An arginine sits on a loop at one side of this binding site, offering a positive charge near strands rich in aromatic and aliphatic side chains. It belongs to the target, a YkgJ family cysteine cluster protein from Azospirillum.

Target sequence: MGEAKRQTGRTKRIVVGTCSGCTLCCVVPAIEEFQKPPFSHCLQICDAGCAIHRAEERPEVCSGFRCRYIQAHEYGSDERHILPHPLQAGAYAFEPLDSGLMVLCVDPARPYAWKETSLVPFLATFVEAGFTLHIVDRGYNFPLRTLDHLGEIVARDYVEGARLMGKPPNIPGYIGSVRDV

The binder is a 71-residue minibinder that meets the target with two helices and a tail loop.

Starting sequence: MDYKDMSREEKKEYVKEQARKFADEAEELWEKGADPDATPEEKEQYADQLDDVYAKAFNTLFPGGFNNLNR

Backbone model:
């Protein structure tokens, strides 16, 4: 029931600089065109990734989106040498509108994986540079802007703490991910 | 002015200002809760206020989900 999925053939092969069938940015955001709530399965997901990835009917919110990993590789920035692939990290990051806000969206099926990757020192450099960080995890969000606060988020499971205290998710429309069941 | 009526530059500044505001509020409450001289009752109050900041931050920054921040 909480058993890791049996995968025949099995772990997606990562081709550096490509999505490699990653669908995390399909699961986390709400998609109005499909009436898809946040943190839920998108009906367009197939074994190879998004079934409509290159199709014209793909919603503009999806087709116009690049997570930071893909952006770094498309632009050839030095970040491409530091950023782990979202399939490896269990999270993706993006900077909306180049606003100095960095959002981290955590895979609800692997909520701790990112904490053991180079994503942590990567995010720390942005906090040091004055960015605001929003960590979005399992229906909760945590704005922060200090290294001490980031360190506490990394060291502790604030979501599990909130759940044990009976505090409801603070992201509207969260109904649990198919990966959480 | 509604977010949807803002120019891209106005949206960028709005997101920057609101994200910074909520992060500052969260940092202040988090630091107050970490004060070793705070009573257990005060720490509980700071934790409750911090949860309110978290909820307000999301509702303000992502009212239609993350998709609206890319538009």

Every structure and binding outcome here is a computational prediction, not a measurement. Each step mutates the baseline, the best binder so far, and is compared with it.

## Step 1: positions 24 and 27

What do p.Asp24Ala and p.Glu27Lys do in the first helix?

Result: The binder is far less likely to bind, by the model, and has no reliable pose. Its Asp24 formed a salt bridge with target Arg145, while its Glu27 hydrogen-bonded to target Thr146, His149 and nearby backbone. Removing both acids and adding a positive charge probably suits this basic patch poorly.

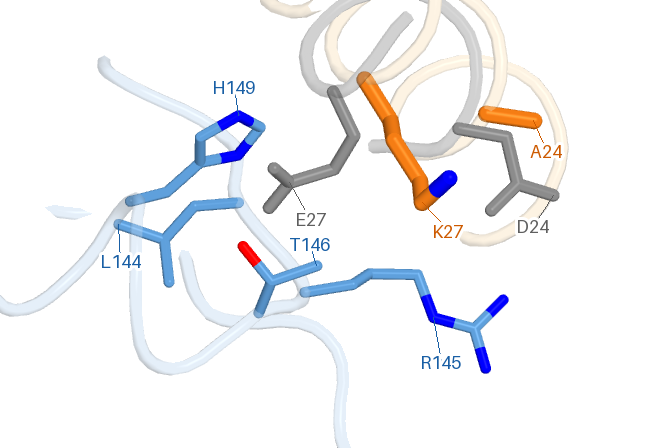
p.Glu27Lys and p.Asp24Ala near target Arg145, Thr146 and His149, with old side chains gray, new ones orange and target residues blue. Throughout, dashed lines are the polar contacts of just the one model drawn; the text goes by what most predictions agree on, which may be fewer bonds.

## Step 2: positions 19 and 55

How does the design take p.Ala19Trp with p.Ala55Ser?

Result: The pair is predicted to be very damaging, leaving the pose uncertain. In the first helix, binder Ala19 rested against target Leu101 and Thr132, where tryptophan may not fit. Binder Ala55, in the second, only grazed target Asn170.

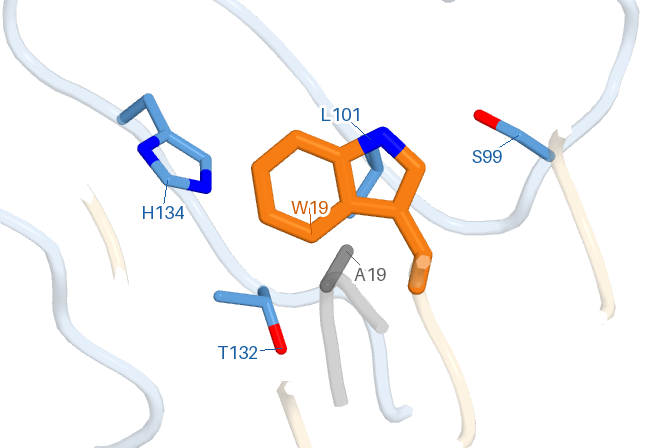
p.Ala19Trp beside target Leu101, Thr132 and His134.

## Step 3: positions 24 and 27

What follows from p.Asp24Trp and p.Glu27Asp?

Result: They are expected to hurt. Binder Trp24 lies against target Arg145 but cannot form a salt bridge. The shorter Asp27 takes over that bridge while losing the hydrogen bond to the target's Thr146 side chain. One acid apparently does not replace the original two.

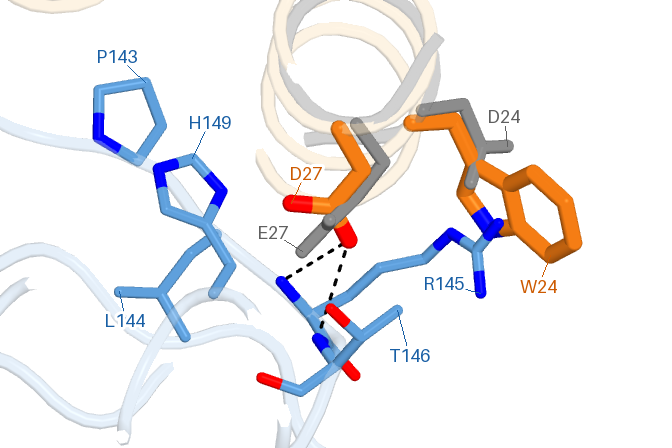
p.Glu27Asp and p.Asp24Trp by target Arg145, Thr146 and His149.

## Step 4: positions 8, 23 and 71

What happens with p.Arg8Leu, p.Ala23Met and p.Arg71Leu?

Result: Predicted binding suffers badly, and no dependable pose emerges. Binder Ala23 nestled among target Thr132, Pro143, Leu144 and Arg145, so methionine may crowd it. Binder Arg8 touched target Leu97, and the terminal Arg71 brushed target Val61; either change could contribute.

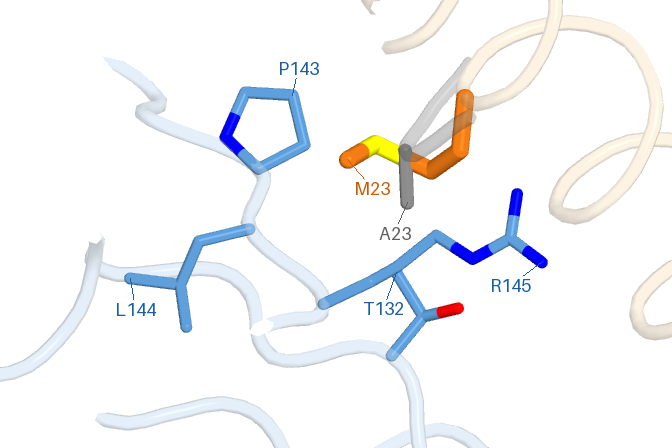
p.Ala23Met among target Thr132, Pro143, Leu144 and Arg145.

## Step 5: positions 8, 22 and 54

How do p.Arg8Leu, p.Phe22Met and p.Tyr54Leu fare?

Result: The model finds binding much less likely and settles on no pose. In the second helix, binder Tyr54 lay against target Phe142 and Pro143, and binder Phe22 just reached Pro143. Losing both rings may weaken that packing, though p.Arg8Leu is again a suspect.

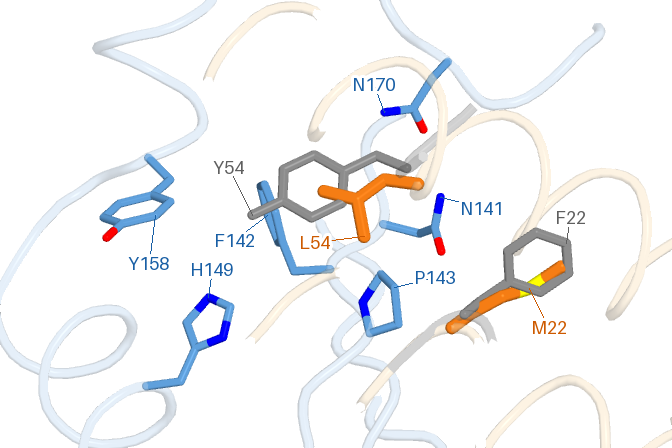
p.Tyr54Leu and p.Phe22Met, laid onto the earlier pose, near target Phe142 and Pro143.

## Step 6: positions 20, 58 and 69

What comes of p.Arg20Glu, p.Phe58Tyr and p.Leu69Gln?

Result: The set is predicted to be advantageous and becomes the baseline. Binder Arg20 sat close to target Arg145, so glutamate plausibly relieves repulsion. The pose shifts: binder residue 58 leaves target Ile171 and Pro172 for Phe39, Val136, Gly139 and Tyr140, and tail residue 69 moves from target Pro96 to Leu97. No single mutation can be credited.

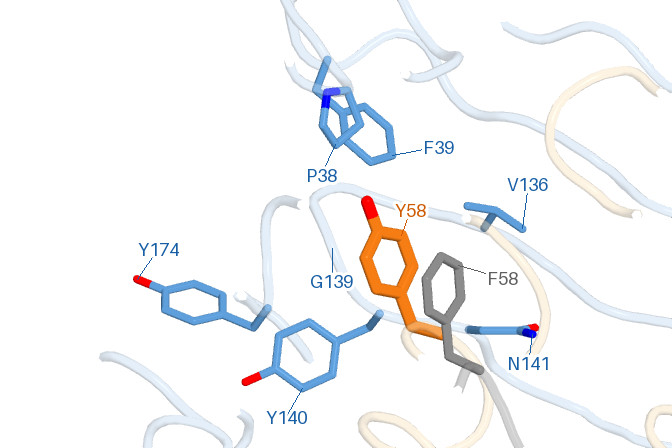
p.Phe58Tyr among target Phe39, Val136, Gly139 and Tyr140.

## Step 7: positions 16 and 67

What is the effect of p.Lys16Val with p.Asn67Ile?

Result: This variant is less likely to bind, by the model. Binder residue 16 makes little contact either way. In the tail, Asn67 hydrogen-bonded to the backbone of target Ala30; isoleucine cannot, and merely skims target Phe94 and Val103. That lost anchor is the likelier cause.

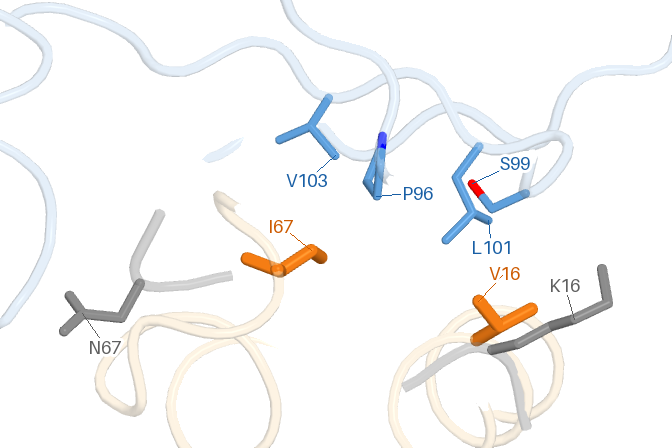
p.Asn67Ile and p.Lys16Val near target Pro96, Ser99, Leu101 and Val103, with the old binder laid onto the new pose.

## Step 8: positions 27 and 68

What changes with p.Glu27His and p.Asn68Met?

Result: Both are predicted to be tolerated together, and the baseline stays. Binder His27 gives up glutamate's hydrogen bonds around target Thr146. Binder Met68 loses a hydrogen bond to target Tyr92 but gains packing against Cys25, Val61 and Cys62. Gains and losses may cancel, so Glu27 does not appear indispensable.

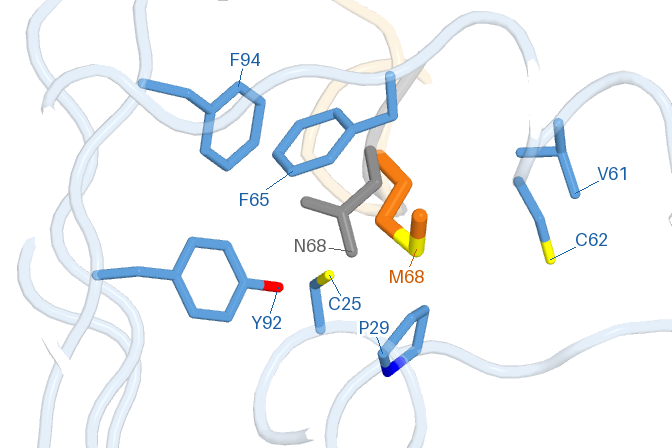
p.Asn68Met among target Cys25, Pro29, Val61, Phe65 and Tyr92.

## Step 9: positions 19, 54 and 58

Where do p.Ala19Val, p.Tyr54Arg and p.Tyr58Ser lead?

Result: They are expected to hurt severely, with no trustworthy pose. Binder Tyr54 covered the target strand from Tyr140 to Pro143, and binder Tyr58 lay alongside, against target Phe39 and Val136. Charged arginine and small serine probably replace those rings poorly. Valine also adds bulk beside target His134.

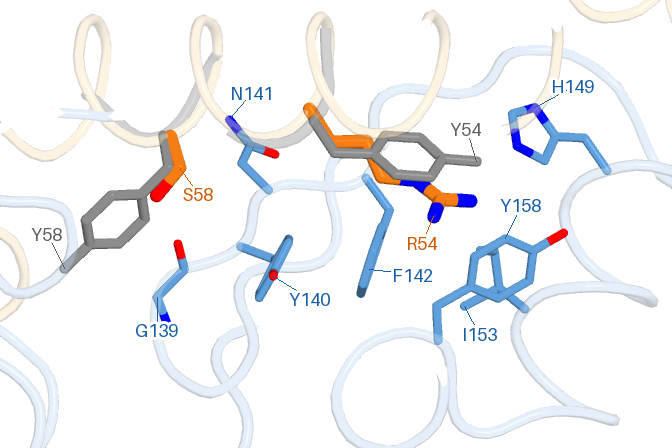
p.Tyr54Arg and p.Tyr58Ser, laid onto the earlier pose, near target Tyr140, Asn141 and Phe142.

## Step 10: positions 59, 66 and 70

How does the model judge p.Asn59Phe, p.Phe66Asp and p.Asn70Tyr?

Result: Binding becomes far less likely in the prediction, and the pose moves. Binder Phe66 packed against target Pro96, Val103 and His134, a largely nonpolar surface that presumably disfavors aspartate. Neither Asp66 nor Phe59 keeps a stable contact, while binder Tyr70 leaves target Phe65 for Pro29 and Phe94.

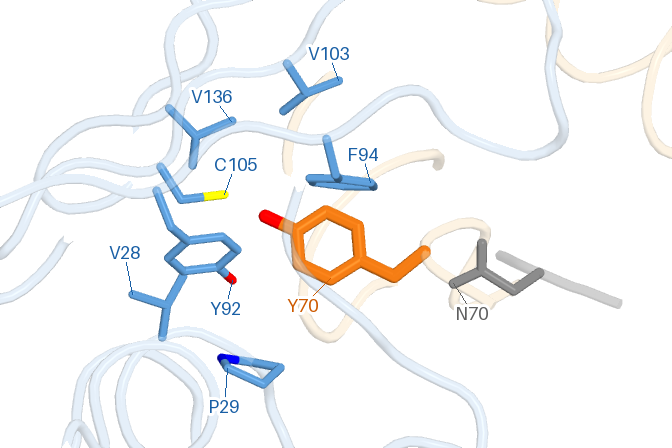
p.Asn70Tyr near target Pro29 and Phe94, with the old binder laid onto the new pose.

## Step 11: positions 19 and 51

What do p.Ala19Ser and p.Asp51Val bring?

Result: The pair is expected to help and joins the baseline. Binder Ser19 stays small and hydrogen-bonds to target His134, as alanine did through its backbone. In the second helix, Asp51 hardly reached target Tyr158, whereas Val51 packs against target Tyr140, Ala162 and Lys167. Either the hydroxyl or the nonpolar packing could explain the gain.

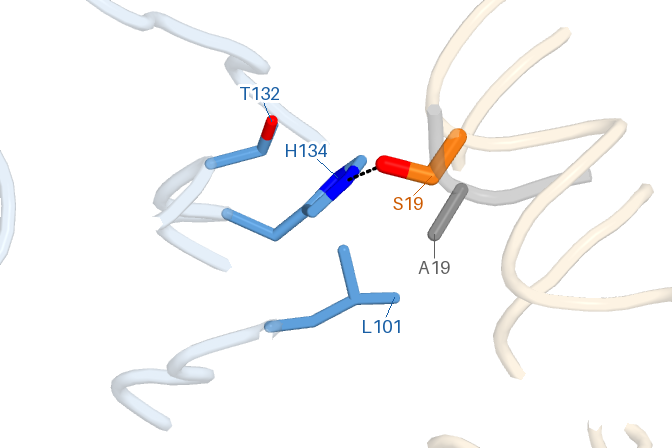
p.Ala19Ser beside target Leu101, Thr132 and His134.

## Step 12: positions 51, 58 and 69

What if p.Val51Asp, p.Tyr58Phe and p.Gln69Leu restore three starting residues?

Result: The reversal is predicted to be damaging. Binder Asp51 retains only target Ala162, and Leu69 loses a backbone hydrogen bond with target Leu97. Binder Asn67 also lets go of target Ala30. Phe58 keeps most of tyrosine's neighbors, so the other changes may matter more.

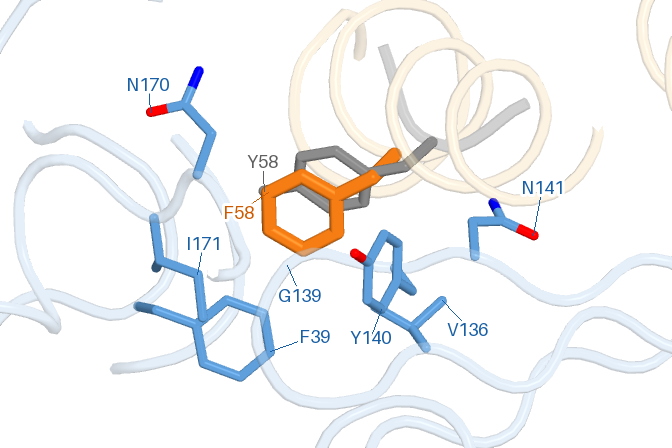
p.Tyr58Phe among target Phe39, Val136, Tyr140 and Ile171.

## Step 13: positions 51, 62 and 70

How do p.Val51Trp, p.Phe62Leu and p.Asn70Pro compare?

Result: By the model, the binder is less likely to bind. Its Trp51 reaches further, to target Phe142, Tyr158 and Met165, but its Leu62 loses target Val28 and Val136. Binder Pro70 drops a hydrogen bond to the backbone of target Arg66. These losses may outweigh the added packing.

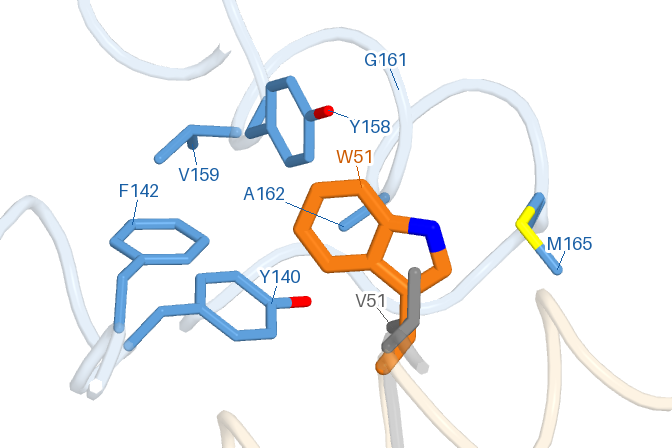
p.Val51Trp among target Tyr140, Phe142, Tyr158, Ala162 and Met165.

## Step 14: positions 12, 23 and 44

What is predicted for p.Lys12Met, p.Ala23Gln and p.Glu44Lys?

Result: The trio is expected to hurt greatly, and its pose is unresolved. Binder Lys12 hydrogen-bonded to the backbone of target Asp98, which methionine's side chain cannot do. Glutamine may crowd target Arg145 where binder Ala23 fitted, echoing step 4. Binder Glu44 scarcely met target Met165.

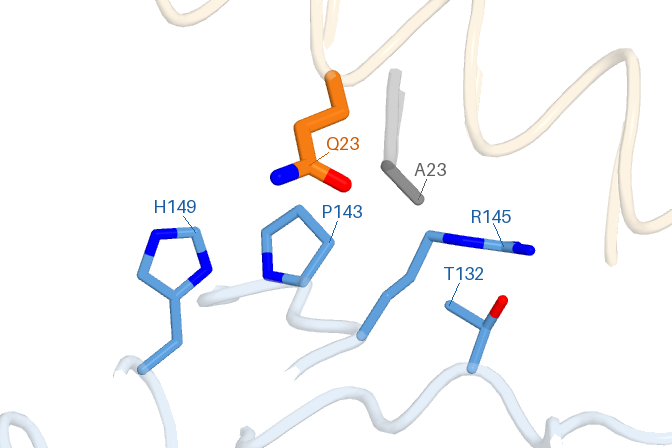
p.Ala23Gln near target Thr132, Pro143 and Arg145.

## Step 15: positions 16, 19 and 68

What results from p.Lys16Gln, p.Ser19Tyr and p.Asn68Leu?

Result: The model rates them highly damaging, and the binder shifts. Its Tyr19 loses the hydrogen bond to target His134, and its Gln16 leaves target Ser99. Binder Leu68 keeps only target Phe65, losing hydrogen bonds to Cys25 and Tyr92. Since methionine at 68 was tolerated in step 8, bulk at 19 is a plausible culprit.

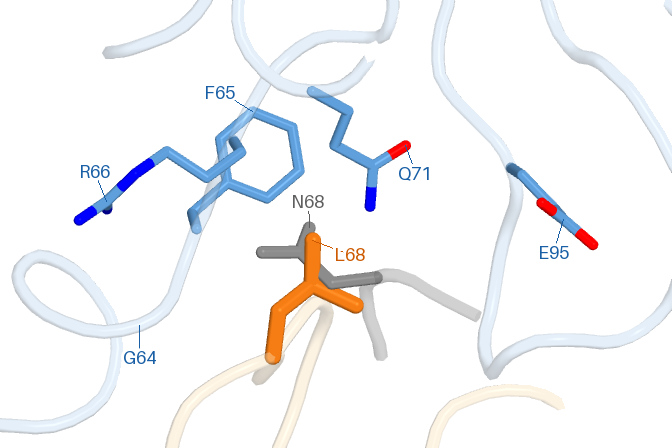
p.Asn68Leu near target Phe65 and Arg66, with the old binder laid onto the new pose.

## Step 16: positions 12, 27 and 66

What about p.Lys12His, p.Glu27Asn and p.Phe66Ile?

Result: Binding is much less likely, by the model, with no convincing pose. The mutations remove the lysine that bonded to target Asp98, the acid paired with target Arg145, and the ring against target Pro96, Leu101, Val103 and His134. Given step 8, binder positions 12 and 66 seem the stronger suspects.

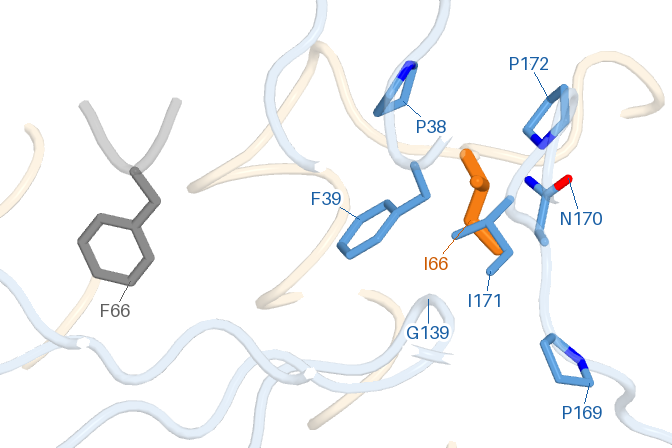
p.Phe66Ile, laid onto the earlier pose, with target Pro38, Phe39 and Ile171.

## Step 17: positions 16 and 54

What difference do p.Lys16Arg and p.Tyr54Phe make?

Result: They are predicted to be neutral and are not kept. Binder Arg16 adds a hydrogen bond to the backbone of target Ser99. Binder Phe54 preserves the packing along target Tyr140 to Pro143 and the backbone bond with Asn141, suggesting that the ring matters more than its hydroxyl.

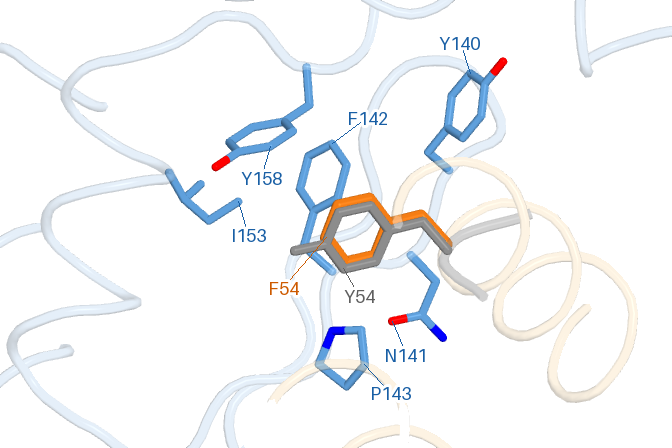
p.Tyr54Phe against target Tyr140, Asn141, Phe142, Pro143 and Tyr158.

## The final design

The best design comes from step 11 and carries p.Ala19Ser, p.Arg20Glu, p.Asp51Val, p.Phe58Tyr and p.Leu69Gln. By the model, it is far more likely to bind than the start, and its interface is confidently predicted.

Final sequence: MDYKDMSREEKKEYVKEQSEKFADEAEELWEKGADPDATPEEKEQYADQLVDVYAKAYNTLFPGGFNNQNR

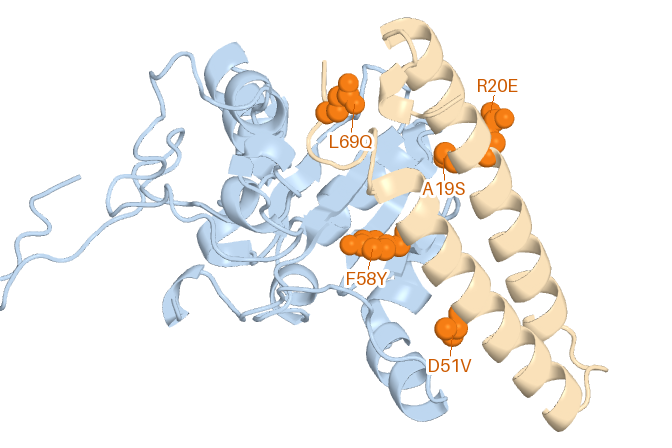
The final complex, with the target pale blue, the binder pale orange and side chains that differ from the start as orange spheres.

## What this target wants

Mutations always came in groups, so individual preferences are inferences. In the binder's first helix, the predictions favor acids at 24 and 27 facing target Arg145, glutamate over arginine at 20, and lysine at 12 for the backbone of target Asp98. They favor small residues at 19 and 23, notably Ser19 beside target His134.

In the second helix, they favor valine at 51 and aromatic rings at 54, 58 and 62, covering target Tyr140 to Pro143, Phe39 and Val136. In the tail, they favor Phe66 against target Val103, with polar residues at 67, 69 and 70 bonding to the target's backbone; position 68 can accept methionine as well as asparagine.

They argue against bulk at binder positions 19 and 23, extra positive charge near target Arg145, and nonaromatic replacements at binder positions 54, 58, 62 and 66.